# Fitting a helical minibinder to the sheet of a Bet v I-family protein

An exposed β-sheet poses an awkward chemical problem. A binder must cover its nonpolar patches with side chains of suitable size while accommodating the charged and polar groups between them. Here the sheet belonged to a Bet v I/major latex protein domain-containing protein from Asteraceae, and a 94-residue minibinder lay against it with two helices. All structures and effects on binding were estimates from structure prediction, plausible but never measured.

Target sequence: MPLSGMLVKQVTIKSDGDVFHEILRSRPHHISEMSPDSIKGVDLHEGEWGVVGSVINVDFIHDGKAKVAKEVIEAIDEEKKLVCYKVIGGDILEAYKTFLLTVQVETKEEENLVTWTFHYEKLNDNVDDPNSLMDFCLAVTKDIEKHHL

Starting binder: MSEMSSEELEELEEELEEMIEELKEARDELEDMQKFVLETHEAMKENGLLSPEEAEEMEEEVNKFSFQTALVIIKLINMIRLAKKELKRVRERQ

Each mutant was made from the baseline, meaning the best design so far, and compared with it. All mutations were in the binder.

## 1. Leu38Tyr

Leu38, on the first helix, rested against target Met6. The predicted effect of Leu38Tyr on binding was favorable, and the mutant became the baseline. Tyrosine kept Met6, reached target Val8 and hydrogen-bonded to its backbone, while binder Gln34 picked up target Met6 and His119. Wider coverage of the strand probably helped.

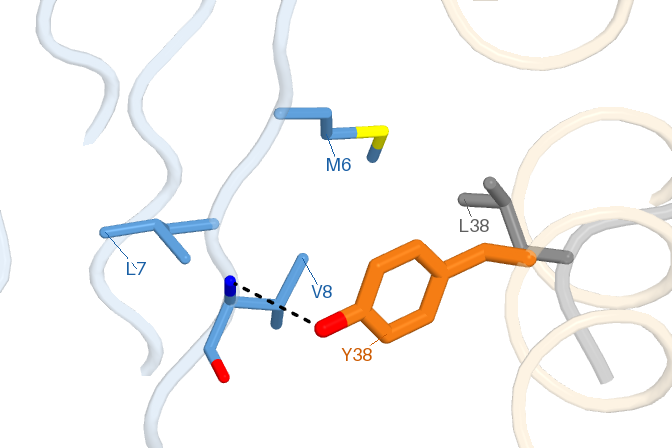
Leu38Tyr, with the old side chain in gray, the new one in orange, and target Met6, Leu7 and Val8 in blue. Each close-up shows one of several predicted models, with close polar atoms joined by dashes; only those that persist from model to model count as bonds in the text.

## 2. Glu31Met

Glu31, also on the first helix, formed a salt bridge with target Lys80 but sat close to target Asp77. With methionine, the interface was predicted to bind better, and the mutation was carried forward. Met31 lay against Lys80. Relief of the repulsion between carboxylates may have outweighed the lost salt bridge.

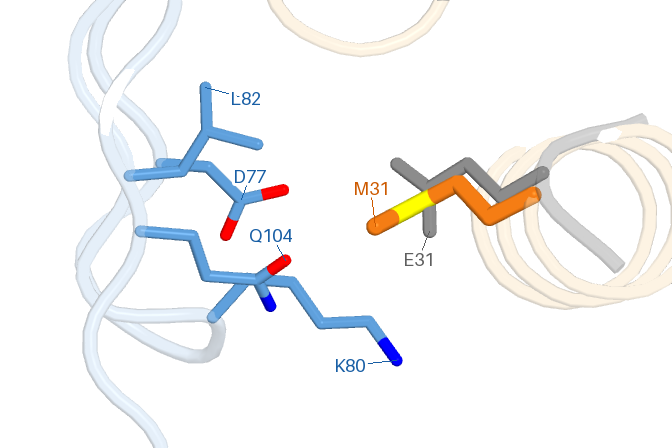
Glu31Met beside target Asp77, Lys80 and Leu82.

## 3. Ser6Arg

Binder Ser6, early in the first helix, had no lasting contact with the target. The Ser6Arg mutant was expected to keep the affinity of the baseline, which stayed in place. Arginine found no partner either, presumably being too far away.

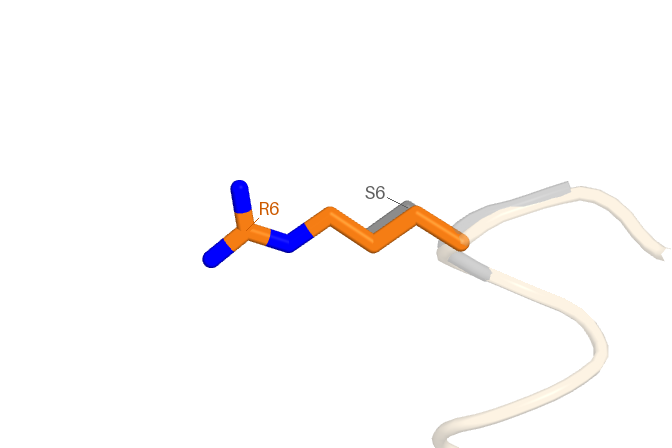
Ser6Arg, with no target residue near enough to draw.

## 4. Lys64Tyr

Lys64, on the second helix, only grazed target Ser4. Modelled engagement of the target persisted essentially unchanged, and the mutation was set aside. The ring made the same marginal contact, so its extra surface apparently went unused.

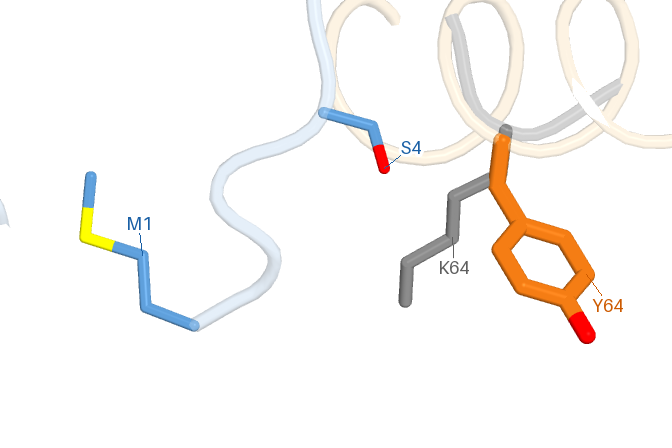
Lys64Tyr near target Met1 and Ser4.

## 5. Met31Trp

Met31 leaned on target Lys80. Tryptophan was predicted to make the design bind worse, so methionine stayed. The indole traded Lys80 for target Leu82 and Thr102, and binder Ser66 lost its hydrogen bond to target His119. That bond had also vanished with Leu38Tyr, making it a weak explanation. More likely, a bulky, rigid ring fitted here less comfortably than a flexible chain.

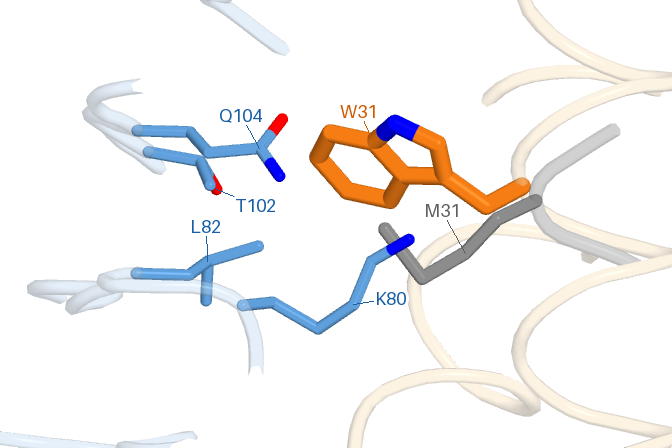
Met31Trp with target Lys80, Leu82 and Thr102.

## 6. Phe67Trp

Phe67, on the second helix, touched target Thr98 and His119. The computed effect of Phe67Trp on binding was negligible, and phenylalanine was retained. Tryptophan held both contacts and added target Leu100, which suggested that the smaller ring already supplied what this patch could use.

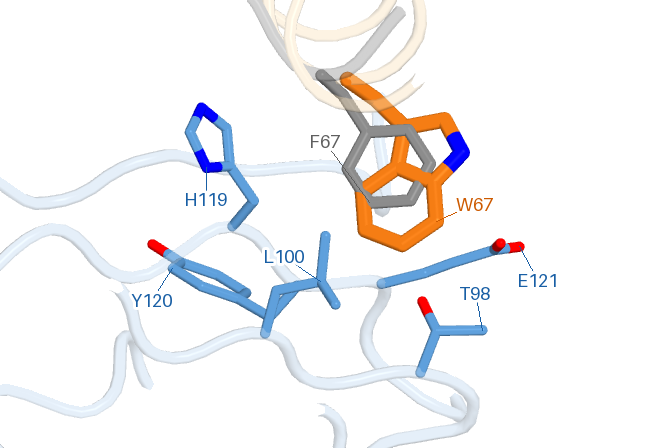
Phe67Trp with target Thr98, Leu100 and His119.

## 7. Glu56Asp

Glu56, on the second helix, had no consistent target partner at this stage. With aspartate, the interface was predicted to bind no differently, and the baseline stood. The shorter acid kept the charge and likewise made no steady contact.

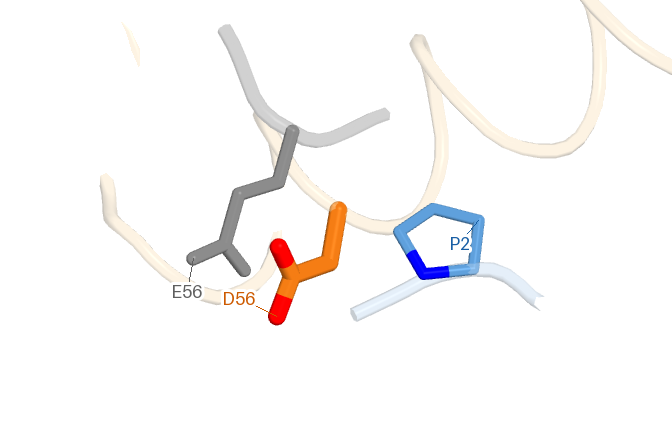
Glu56Asp near target Pro2.

## 8. Tyr38His

Tyr38 covered target Met6 and Val8, though its backbone hydrogen bond was absent from the current baseline model. The histidine mutant was expected to retain about the same affinity, and tyrosine stayed. Histidine covered the same pair. Both rings reached Val8 where leucine had not, so that reach probably mattered more than the tyrosine hydroxyl.

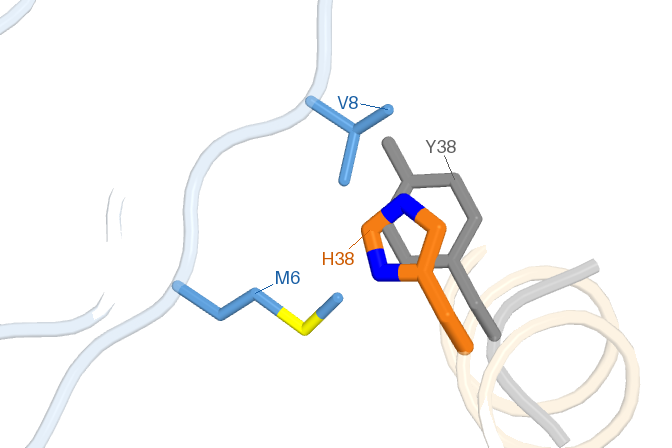
Tyr38His beside target Met6 and Val8.

## 9. Lys24Glu

Lys24, on the first helix, made a salt bridge with Glu79 in a target loop. Predicted engagement held steady after the charge reversal, which was not adopted. Glu24 now faced a like charge, while binder Tyr38 regained its bond to target Val8. Solvent may have screened the charges at this end of the site.

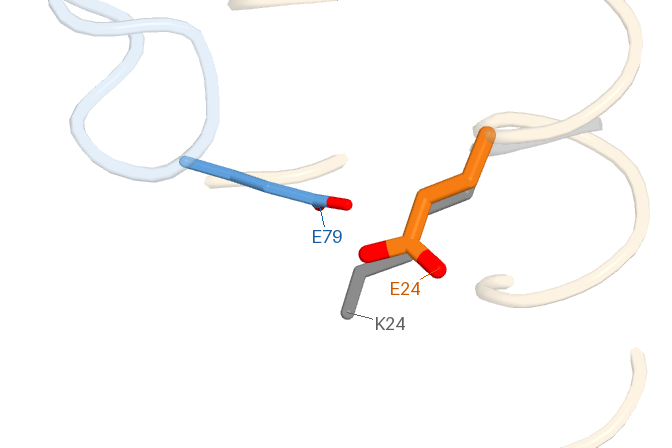
Lys24Glu near target Glu79.

## 10. Ile74Phe

Ile74, on the second helix, sat on target Glu74, Ala75 and Cys84. Phenylalanine made no real difference to predicted binding, and isoleucine remained. The ring touched the same three residues, although binder Ala70 and Ile77 lost contact with target His119 and Ala75, respectively. The bulk seemed to be absorbed by local adjustment.

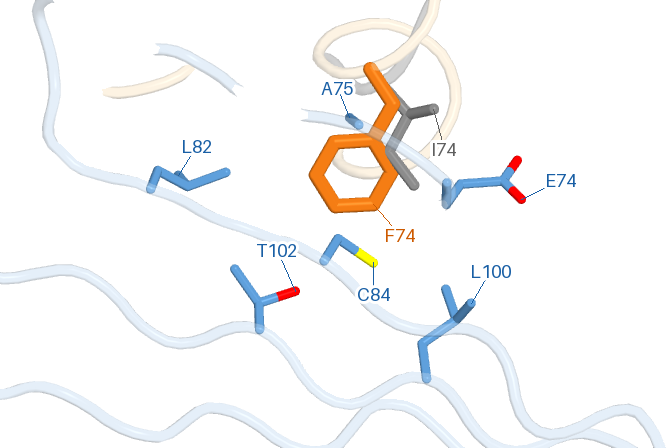
Ile74Phe with target Glu74, Ala75 and Cys84.

## 11. Ile77Glu

Binder Ile77, a turn further along, lay against target Ala75 and Asp77. The predicted effect of Ile77Glu was unfavorable, and it was discarded. Glutamate kept both neighbors but brought its charge close to the aspartate, and binder Arg27 lost its salt bridge to target Glu79. Repulsion probably cost more at this packed position than at binder position 24.

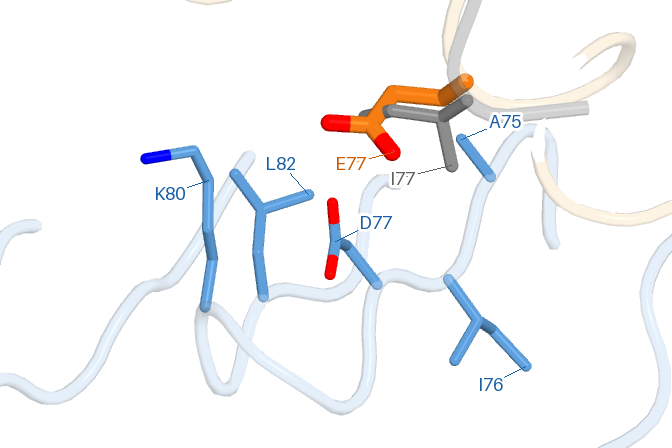
Ile77Glu beside target Ala75, Ile76 and Asp77.

## 12. Asp28Ser

Asp28, on the first helix, formed an ion pair with target Lys80. The serine mutant's interface was computed to bind about as well, leaving the baseline as it was. Serine hydrogen-bonded to the same lysine, perhaps an adequate substitute, while the bridge from binder Lys24 to target Glu79 lapsed.

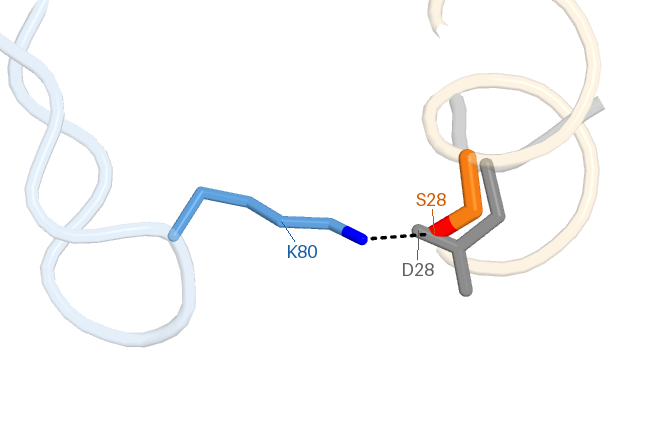
Asp28Ser next to target Lys80.

## 13. Ala70Met

Ala70, on the second helix, touched target His119 with its methyl group. The Ala70Met mutant was predicted to gain affinity and became the baseline. Methionine had the same partner, and binder Phe67 gained contact with target Leu100. That contact had also appeared in neutral mutants, so the contacts alone did not explain the gain. The longer, flexible chain may have filled spare room over the sheet.

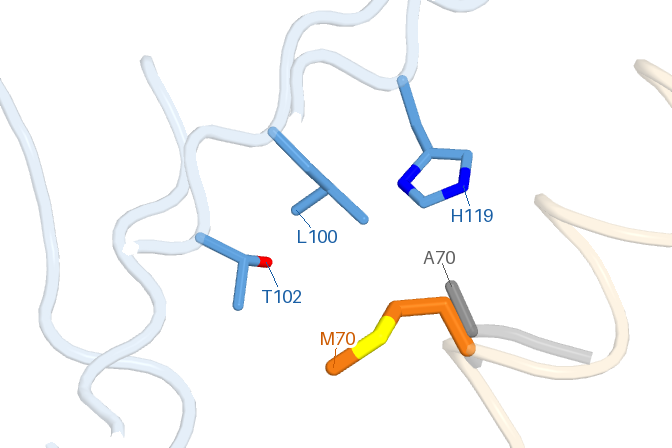
Ala70Met with target Leu100, Thr102 and His119.

## 14. Leu71Ile

Neighboring Leu71 merely brushed target Leu100. Modelled engagement was much the same with isoleucine, and leucine was kept. Even the glancing contact disappeared, suggesting that it had contributed little.

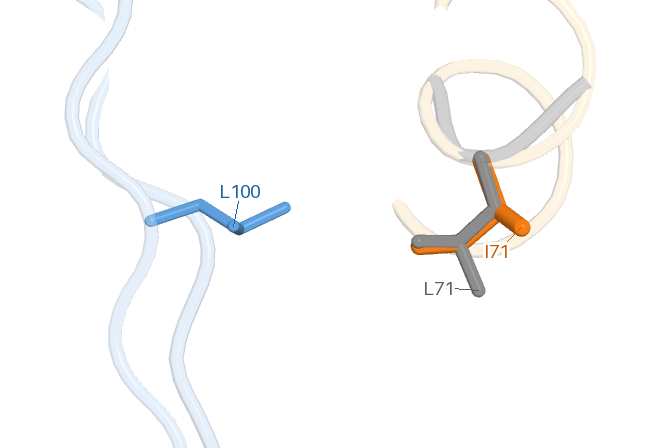
Leu71Ile near target Leu100.

## 15. Asn63Gly

Asn63, on the second helix, lay over target Ser4 and Gly5 and hydrogen-bonded to the Ser4 backbone. Glycine was predicted to leave binding about the same and was not taken forward. It hardly reached either residue, but binder Gln34 gained target Met6 and His119, and binder Tyr38 gained target Leu7. These contacts may have compensated.

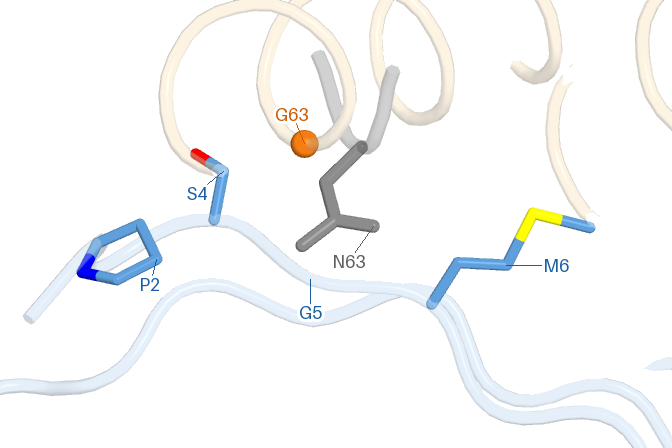
Asn63Gly with target Ser4, Gly5 and Met6.

## 16. Met70Tyr

Met70 rested on target His119. The predicted effect of Met70Tyr was strongly unfavorable, so methionine stayed. Tyrosine touched target Cys84, Leu100, Thr102 and His119 and hydrogen-bonded to Thr102. However, binder Ser66, Phe67 and Ile74 lost their respective contacts with target Met6, Leu100 and Glu74. The rigid ring probably overfilled a space that suited methionine, unseating the helix on either side.

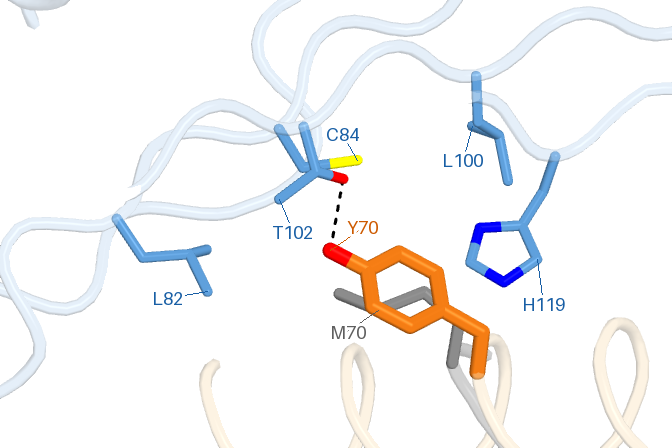
Met70Tyr among target Cys84, Leu100, Thr102 and His119.

## 17. Ile74Thr

Binder Ile74 still covered target Glu74, Ala75 and Cys84. With threonine, the interface was predicted to bind no differently, and the baseline was kept. Threonine let go of the glutamate but held the other two, while binder Met70 reached target Leu100. Covering Ala75 and Cys84, as isoleucine and phenylalanine also did, appeared to suffice.

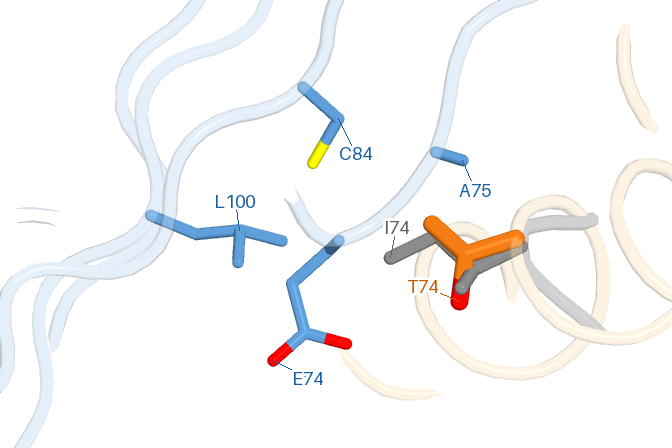
Ile74Thr with target Glu74, Ala75 and Cys84.

## The final design and what the target wants

The best design was Glu31Met/Leu38Tyr/Ala70Met. It was predicted to bind far better than the starting binder, and its interface was modelled with confidence.

Final binder: MSEMSSEELEELEEELEEMIEELKEARDELMDMQKFVYETHEAMKENGLLSPEEAEEMEEEVNKFSFQTMLVIIKLINMIRLAKKELKRVRERQ

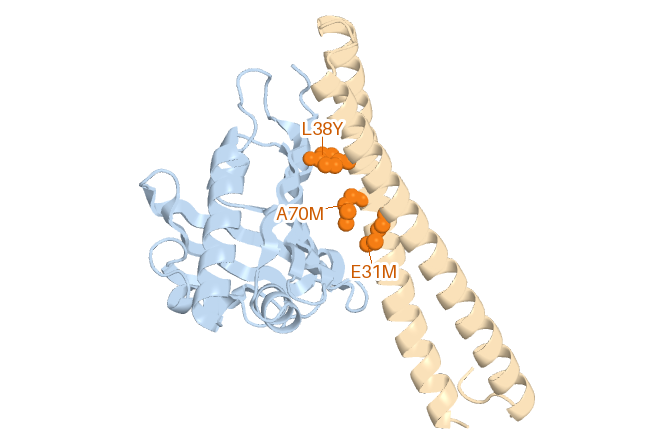
The final complex, with the target in pale blue, the binder in pale orange and the Glu31Met/Leu38Tyr/Ala70Met side chains as orange spheres.

The predictions favored a ring at binder position 38, tyrosine or histidine, spanning target Met6 and Val8. They also favored flexible, nonpolar methionine at position 31, against target Lys80, and at position 70, over target His119. The rest of the central packing came from an aromatic residue at binder position 67, a fairly tolerant position 74 over target Ala75 and Cys84, and isoleucine at position 77. Binder Arg27 paired with target Asp77 and Glu79 but was never varied, while the salt bridges from binder positions 24 and 28 seemed individually dispensable.

The models disfavored acids at binder positions 31 and 77, both close to target Asp77, and large rings at position 31 and especially 70. Those rings touched more target residues yet lowered predicted binding, so on this sheet a comfortable fit appeared to matter more than added contact.